The target is a nonstructural protein from Microvirus sp., or possibly one domain of it. The binding site is mostly helical, with a stretch of strand alongside, and the binder is a nanobody (VHH).

Target sequence: MKKLYAIIDTASTLIIGGVHVFAHDAAAIRFFGDLVGDPQTMMGRHPNDHNLLALASLDEETGELLTDGCPSVVVTGAALKASQQQAQEQAERSNG

Starting nanobody: EVQLVESGGGLVQAGGSLRLSCVASGITLGDGFLAWYRQPPGNERDWVATIVDDSLSYADSVKGRFTVSRDNAKNTLYLQMNSLEPEDTATYYCWDYNFDIWGQGTLVTVSS

Here is the predicted structure of the unmutated complex.
């Protein structure tokens, strides 16, 4: 059983970059966090405008998509960016 | 020096509860991106729970039984584990994503 995720642009309500399949939320959050931390991506330049959604579960044996409701926000780009900025500020103080 | 130190592990009977602590030094946990993982004896390290700011995620195997919380005044991450089962036996680790550091772990043994 895998889970399907997408990154949504909250201003346009459009999914960006397609659908991603991960084993669980932790893998998807790490993937999204790496994008938020990359200034060459839309998520990195505009973290407040992007959220990670969980869409469905995928039964890998049958190919069936299973949902138990509407897509849900797993984590916001704003929260990930704030955590990254905090860590960067601490690292700079340690070097200063 | 940056360190994470877990504590609170021990031997507990099935159905019991434990609270694990992860104390950070050299960094402030804040609204950070933190996680709990566990490694059962002879097995791979498995994800347990993640917290980013106020957003929480749990592995299916622990949902409803385990709760992550953070006390920033004490610079400590907690894992409250209830309704423990023998399958929860593992060394539990906390992890900070942004610094990519792990604690040394605390052993939890759940006897039947």
């Amino acid at each position: 059983m895998k889970k399907l995720y997408a990154i949504i642009d909250t201003a346009s309500t459009l999914i960006i970059g397609g659908v991603h399949v991960f084993a669980h939320d932790a893998a998807a959050i790490r993937f999204f966090g790496d994008l938020v931390g990359d200034p060459q991506t839309m998520m990195g330049r505009h973290p407040n405008d992007h959220n990670l959604l969980a869409l469905a579960s995928l039964d890998e044996e049958t190919g069936e998509l299973l949902t138990d409701g509407c897509p849900s926000v797993v984590v916001t780009g704003a929260a990930l960016k704030a955590s990254q900025q905090q860590a960067q500020e601490q690292a700079e103080r340690s070097n200063g | 020096e940056v360190q994470l130190v877990e504590s609170g592990g021990g031997l507990v009977q099935a159905g019991g509860s434990l609270r694990l602590s992860c104390v950070a030094s050299g960094i402030t946990l804040g609204d950070g991106f933190l996680a709990w993982y566990r490694q059962p004896p002879g097995n791979e390290r498995d994800w347990v729970a993640t917290i980013v700011d106020d957003s929480l995620s749990y592995a299916d195997s622990v949902k409803g039984r385990f709760t992550v919380s953070r006390d920033n005044a004490k610079n400590t991450l907690y894992l409250q584990m209830n309704s423990l089962e023998p399958e929860d036996t593992a060394t539990y680790y906390c992890w900070d994503y942004n610094f990519d550091i792990w604690g040394q772990g605390t052993l939890v043994t759940v006897s039947s």

On the target, the site spans helical residues from Asp25 to Asp34 and from Ala79 to Ala91, strand residues Lys3 and Val74 to Thr76, and the loop residue His24. Numbering runs sequentially along each chain and follows no antibody scheme. All structures and binding effects here come from computation, not experiment.

Each step mutates the nanobody and compares the result with the reference, the best design so far.

## Step 1

Problem: How does the starting design respond to L29I in CDR1 together with N98Y in CDR3?

Solution: The variant scores far below the reference and cannot be placed reliably on the target. In the reference, the binder's Leu29 hydrogen-bonds through its backbone to target Gln86, while its Asn98 hydrogen-bonds to Ser83 and rests against Gln84 and Ala87. A tyrosine ring may be too large for that polar niche, but the isoleucine could also be responsible.

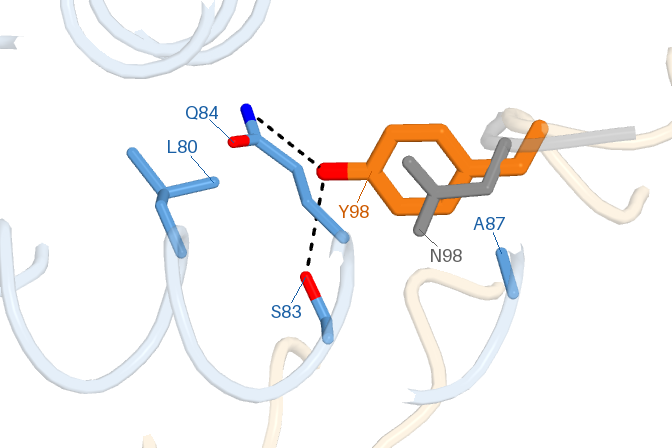
N98Y is shown with target Ser83, Gln84 and Ala87, with the old side chain gray, the new one orange and target residues blue. Dashes in these pictures mark polar contacts in a single prediction; the text follows the consensus of the predictions, so the two can differ.

## Step 2

Problem: What happens when S55V in CDR2 is paired with N98Q in CDR3?

Solution: The predicted effect is strongly negative, and no dependable binding mode emerges. The binder's Ser55 originally lies against target Val75. Glutamine keeps the amide of the binder's Asn98 but extends it by a carbon, possibly spoiling the hydrogen bonds to target Ser83. The two effects cannot be separated.

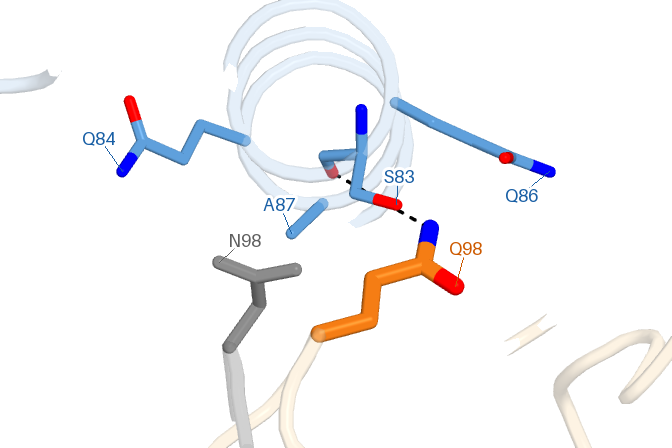
N98Q is shown with target Ser83, Gln84, Gln86 and Ala87.

## Step 3

Problem: What does S55R do on its own?

Solution: It is predicted to weaken binding greatly. The small serine fits against target Val75, whereas the arginine variant has no convincing pose. A long, positively charged side chain may be hard to accommodate beside this hydrophobic strand residue.

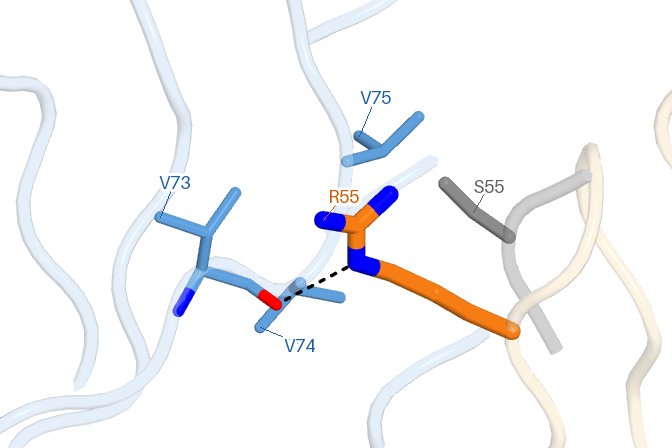
S55R is shown with target Val73, Val74 and Val75.

## Step 4

Problem: How do the CDR1 mutations T28V and G30F compare with the reference?

Solution: They score about level with it and are not kept. The binder's Thr28 makes backbone hydrogen bonds to target Gln86 and Gln90; valine retains the one to Gln90 and also packs against that residue. Phe30, like the glycine it replaces, only grazes target Gln86. The binder's Leu29 and Asp31 lose their backbone bonds to Gln86, so either the new packing compensates or those bonds contribute little.

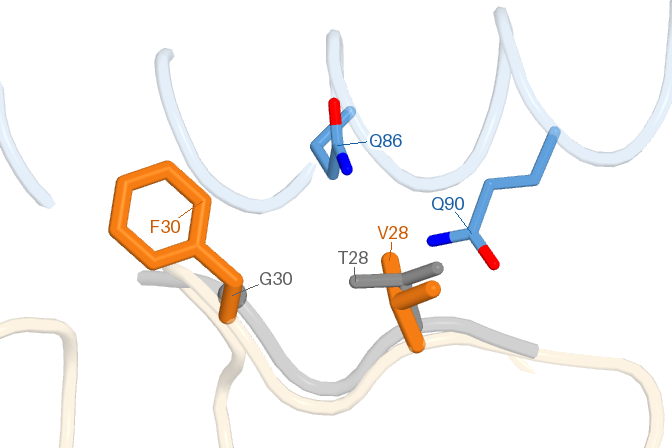
T28V and G30F are shown with target Gln86 and Gln90.

## Step 5

Problem: What is the predicted effect of L29R in CDR1?

Solution: The modelled interaction gets much weaker, and the nanobody's placement becomes uncertain. The binder's Leu29 engages target Gln86 through its backbone, which arginine could also do, so the contacts do not explain the loss. Perhaps leucine's hydrophobic side chain helps shape the loop.

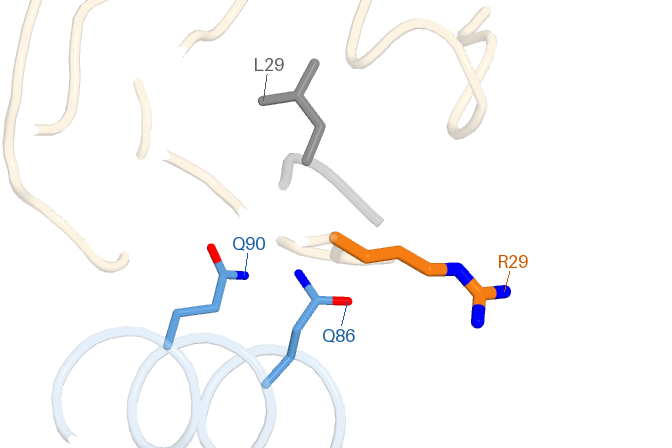
The L29R variant is laid onto the earlier design's pose, with target Gln86 and Gln90.

## Step 6

Problem: How does the design fare with T28Y and G32K, both in CDR1?

Solution: The pair is predicted to impair binding severely, leaving no trustworthy pose. In the reference, the backbone of the binder's Thr28 bonds to target Gln86 and Gln90, and its Gly32 just brushes Ser83 and Gln86. Both replacements add bulk and might crowd the helix, though neither is tested alone.

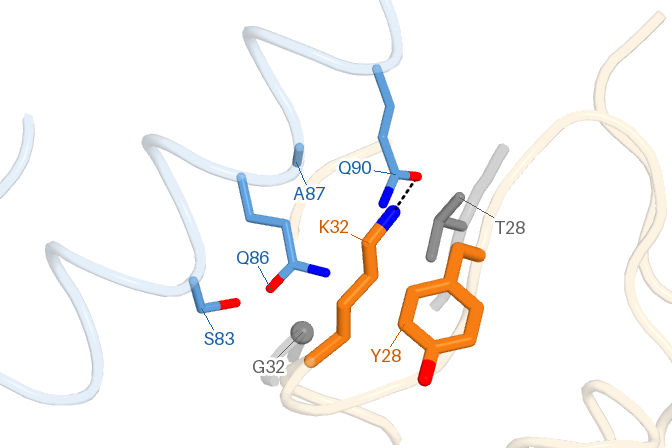
G32K and T28Y are shown with target Ser83, Gln86, Ala87 and Gln90.

## Step 7

Problem: What follows from combining I27V in CDR1 with T50R in CDR2?

Solution: This variant scores far below the reference and has no well-defined position on the target. The original contacts are faint: binder Ile27 with target Gln90, and binder Thr50 with target Ala26 and Ile29. Arginine could force bulk and charge against those two nonpolar residues, but a role for I27V cannot be excluded.

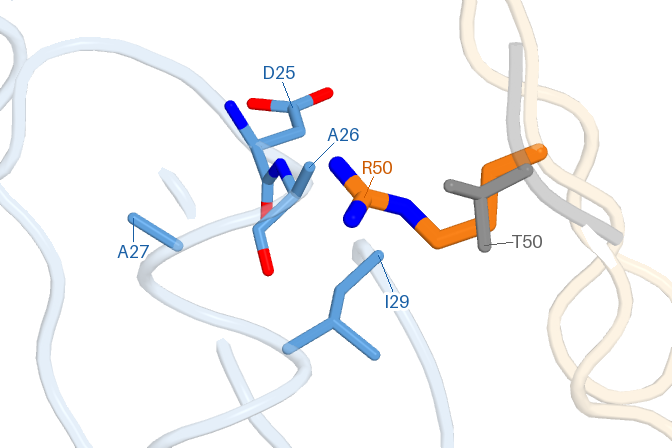
T50R is shown with target Asp25, Ala26, Ala27 and Ile29, with the variant laid onto the earlier design's pose.

## Step 8

Problem: How does V52Q in CDR2 affect the modelled interaction?

Solution: It gets far weaker, and the complex can no longer be modelled with confidence. The binder's Val52 nestles against target Val75, Ala79 and Leu80, a hydrophobic patch where strand meets helix. Glutamine is longer and polar, and probably suits that patch in neither shape nor chemistry.

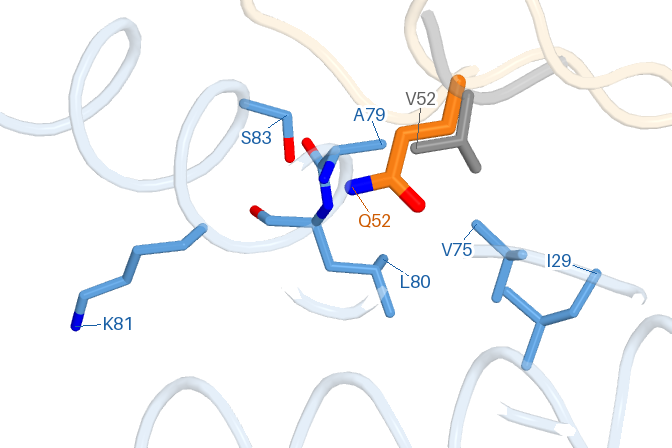
The V52Q variant is laid onto the earlier design's pose, with target Ile29, Val75, Ala79 and Leu80.

## Step 9

Problem: Where does L29S in CDR1 score relative to the reference?

Solution: It scores below it, though the drop is smaller than with arginine. The backbone bond from the binder's Leu29 to target Gln86 gives way to an uncertain pose. Since both a small polar residue and a long charged one lose ground, leucine may have a structural role that its target contact does not reveal.

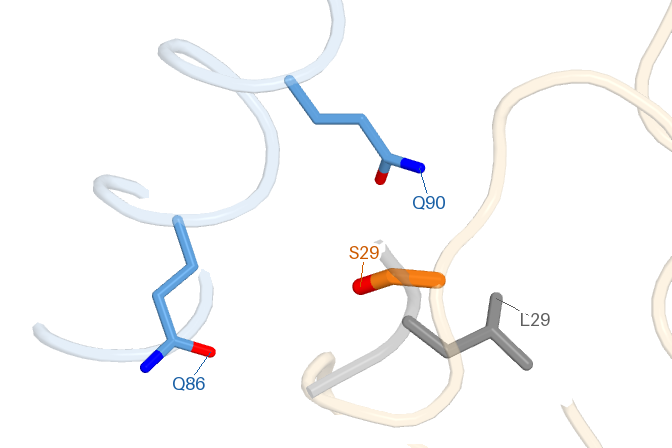
L29S is shown with target Gln86 and Gln90.

## Step 10

Problem: What is the predicted effect of S55Q in CDR2?

Solution: It is positive, and this variant becomes the reference. Serine contacts only target Val75. Glutamine preserves that contact, packs against Thr76 and hydrogen-bonds to both the backbone and side chain of that threonine. Its neutral amide seems to supply reach that serine lacks, without arginine's extra length and charge.

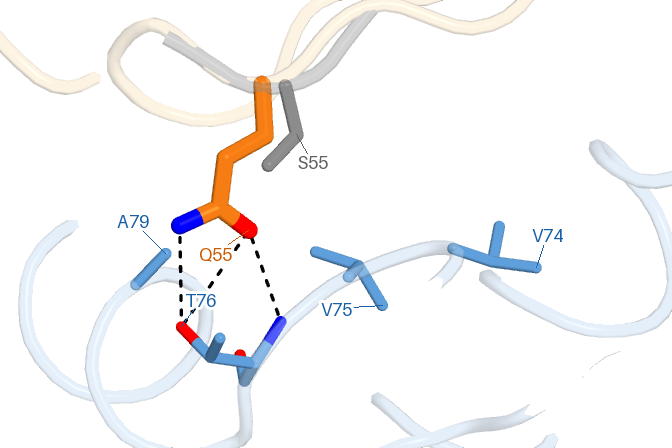
S55Q is shown with target Val74, Val75, Thr76 and Ala79.

## Step 11

Problem: With Gln55 in the binder, what does F33S in CDR1 do?

Solution: It is predicted to weaken binding sharply. The ring of the binder's Phe33 lies against target Ile29 and Leu80; serine gives up that packing and forms hydrogen bonds to Ser83. The binder's Gln55 also stops packing on target Thr76, and its Tyr97 loses the bond to the Asp34 backbone. The new polar contacts apparently cannot replace an aromatic bridge between the two helices.

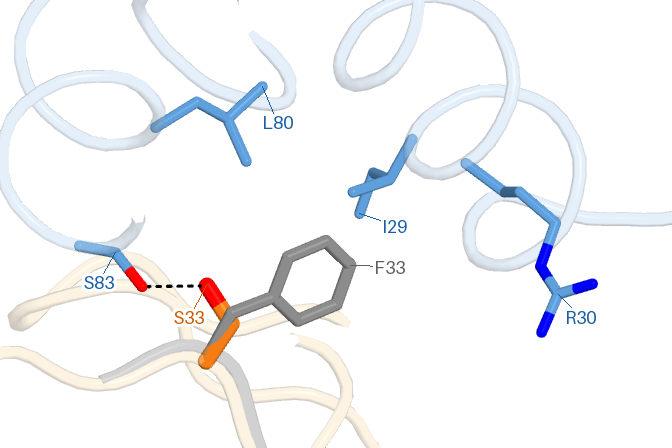
F33S is shown with target Ile29, Arg30, Leu80 and Ser83.

## Step 12

Problem: How does T28Q in CDR1 compare with the reference?

Solution: The predicted effect is essentially neutral, so threonine stays. Both residues make the same backbone hydrogen bonds to target Gln86 and Gln90. This suggests that the position works through its main chain and gains little from a longer polar side chain.

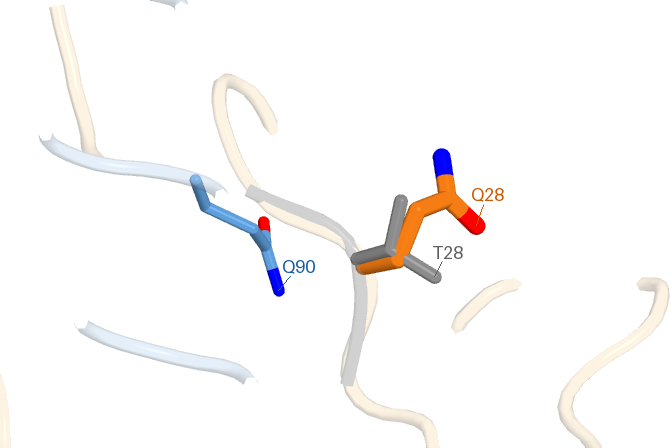
T28Q is shown with target Gln90.

## Step 13

Problem: What happens with D31N in CDR1?

Solution: The mutation is predicted to improve binding and joins S55Q in the reference. Asparagine keeps aspartate's backbone hydrogen bond to target Gln86 and adds packing against Ala82. The two side chains are nearly the same size, so removing the negative charge probably makes it easier to settle against this uncharged part of the helix.

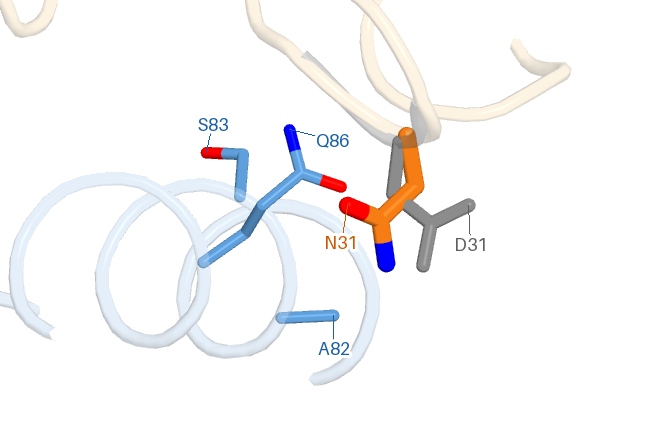
D31N is shown with target Ala82, Ser83 and Gln86.

## Step 14

Problem: How does the design respond to V52W in CDR2?

Solution: It scores far below the reference, with no credible pose. Tryptophan is largely hydrophobic, but it is probably too big for the space that valine fills against target Val75, Ala79 and Leu80. Together with V52Q, this suggests that the patch calls for a side chain that is both compact and nonpolar.

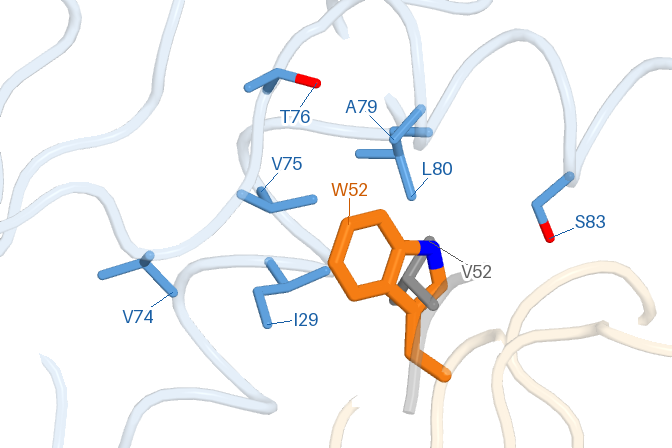
V52W is shown with target Ile29, Val75, Ala79 and Leu80.

## Step 15

Problem: What is the combined effect of T28A in CDR1 and Y97P in CDR3?

Solution: The modelled interaction gets weaker. The binder's Ala28 retains the backbone bonds to target Gln86 and Gln90. Its Tyr97 packs against target Arg30 and hydrogen-bonds to the side chain and backbone of Asp34, whereas proline makes no lasting contact. The binder's Asn31 also loses its packing on target Ala82. Removing the tyrosine is the likelier cause, although this step does not isolate it.

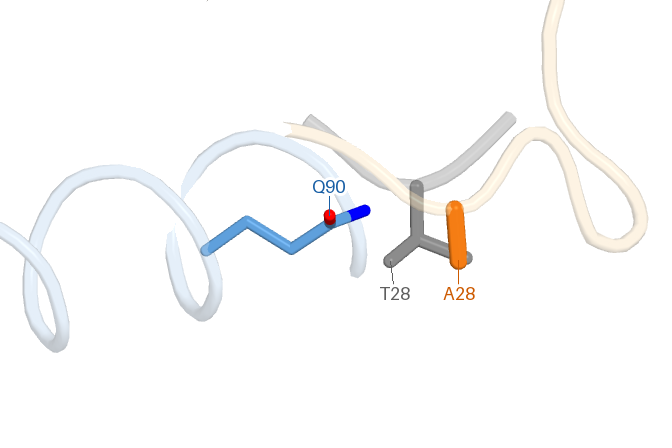
T28A is shown with target Gln90.

## Step 16

Problem: With Asn31 in the binder, what does Q55S in CDR2 do?

Solution: The predicted effect is negative, so glutamine stays. Serine still touches target Val75 but loses the packing and hydrogen bonds with Thr76. This mirrors step 10 and supports the inference that reaching Thr76 is what makes glutamine useful.

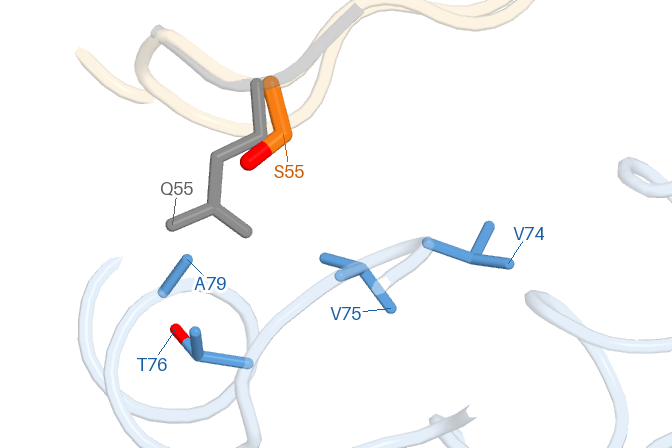
Q55S is shown with target Val74, Val75, Thr76 and Ala79.

## Step 17

Problem: How does the design fare with G32P in CDR1 and D53V in CDR2?

Solution: The pair is predicted to strengthen binding, and both mutations enter the reference. The binder's Val53 packs against target Ala79 as aspartate does, but offers a nonpolar surface. Pro32 only skims target Ser83, while glycine also brushes Gln86.

Nearby, the binder's Asn31 and Phe33 gain backbone hydrogen bonds to target Ser83, and Asn31 also packs against it. The binder's Leu29 loses its bond to target Gln86, and its Asn98 stops packing on Gln84. Proline may hold CDR1 in a helpful shape and valine may suit Ala79 better, but their shares are unknown.

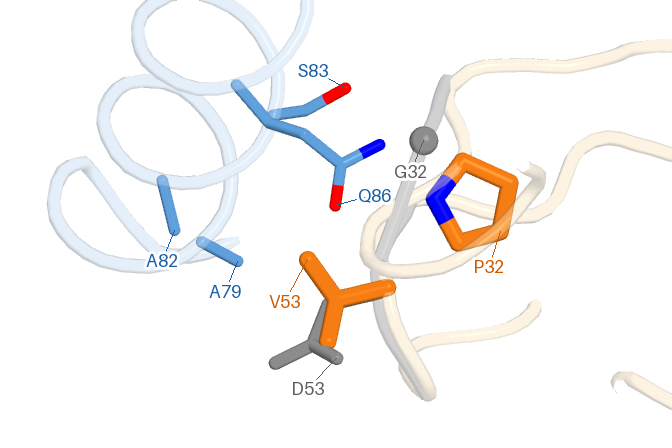
D53V and G32P are shown with target Ala79, Ala82, Ser83 and Gln86.

## Step 18

Problem: With Pro32 in the binder, what does F33P in CDR1 do?

Solution: It is predicted to impair binding greatly, and the pose becomes unreliable. The binder's Phe33 packs against target Ile29 and Leu80 and now bonds to Ser83 through its backbone. Proline has no backbone NH and may distort the loop. Like serine, it also lacks the aromatic ring, which is plausibly the shared problem.

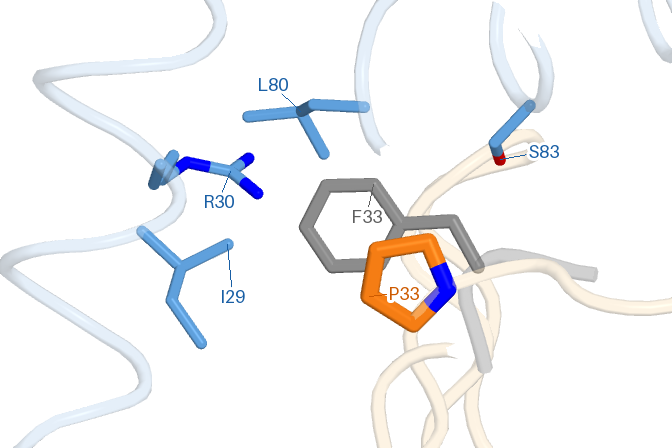
F33P is shown with target Ile29, Arg30, Leu80 and Ser83.

## Step 19

Problem: Where do T28N in CDR1 and V52I in CDR2 together place the design?

Solution: The variant scores below the reference. The binder's Asn28 preserves the backbone bonds to target Gln86 and Gln90. Its Ile52 keeps valine's contacts with target Val75, Ala79 and Leu80 and also reaches Ile29. However, binder Thr50 loses its packing on target Ile29, and binder Tyr97 its packing on Arg30. Isoleucine's extra carbon may nudge the interface apart, though T28N could contribute.

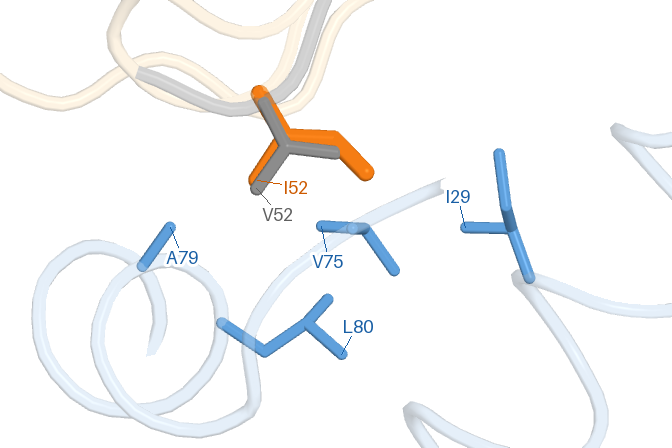
V52I is shown with target Ile29, Val75, Ala79 and Leu80.

## What the target wants from a binder

The best design is the one from step 17. It carries D31N, G32P, D53V and S55Q, scores far above the starting nanobody and has a confidently predicted interface.

Final nanobody: EVQLVESGGGLVQAGGSLRLSCVASGITLGNPFLAWYRQPPGNERDWVATIVVDQLSYADSVKGRFTVSRDNAKNTLYLQMNSLEPEDTATYYCWDYNFDIWGQGTLVTVSS

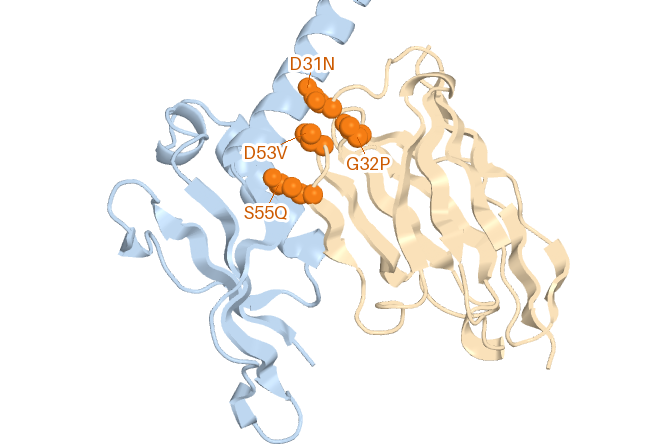
The whole final complex is shown with the target pale blue, the binder pale orange and the side chains that differ from the start as orange spheres.

The predictions favor a closely fitted hydrophobic center. The binder's aromatic Phe33 covers target Ile29 and Leu80, and its compact Val52 meets Val75, Ala79 and Leu80. Binder Val53 adds a nonpolar contact with Ala79, although its benefit is seen only together with Pro32.

Around that center, they favor neutral hydrogen-bonding side chains of suitable length: binder Gln55 for target Thr76, and binder Asn31 against Ala82, Ser83 and Gln86. The binder's Asn98, at target Ser83, and Tyr97, at Arg30 and Asp34, also look worth keeping, though each is changed only in paired mutations. Binder position 28 acts through its backbone and accepts glutamine as well as threonine. Framework Trp47 rests on target His24, Asp25 and Ala26, but its contribution is untested.

The changes to avoid in the binder, according to the predictions, are losing the ring at 33, placing a polar or bulky residue at 52, using arginine or serine at 55, restoring the negative charge at 31, and exchanging Leu29 for arginine or serine.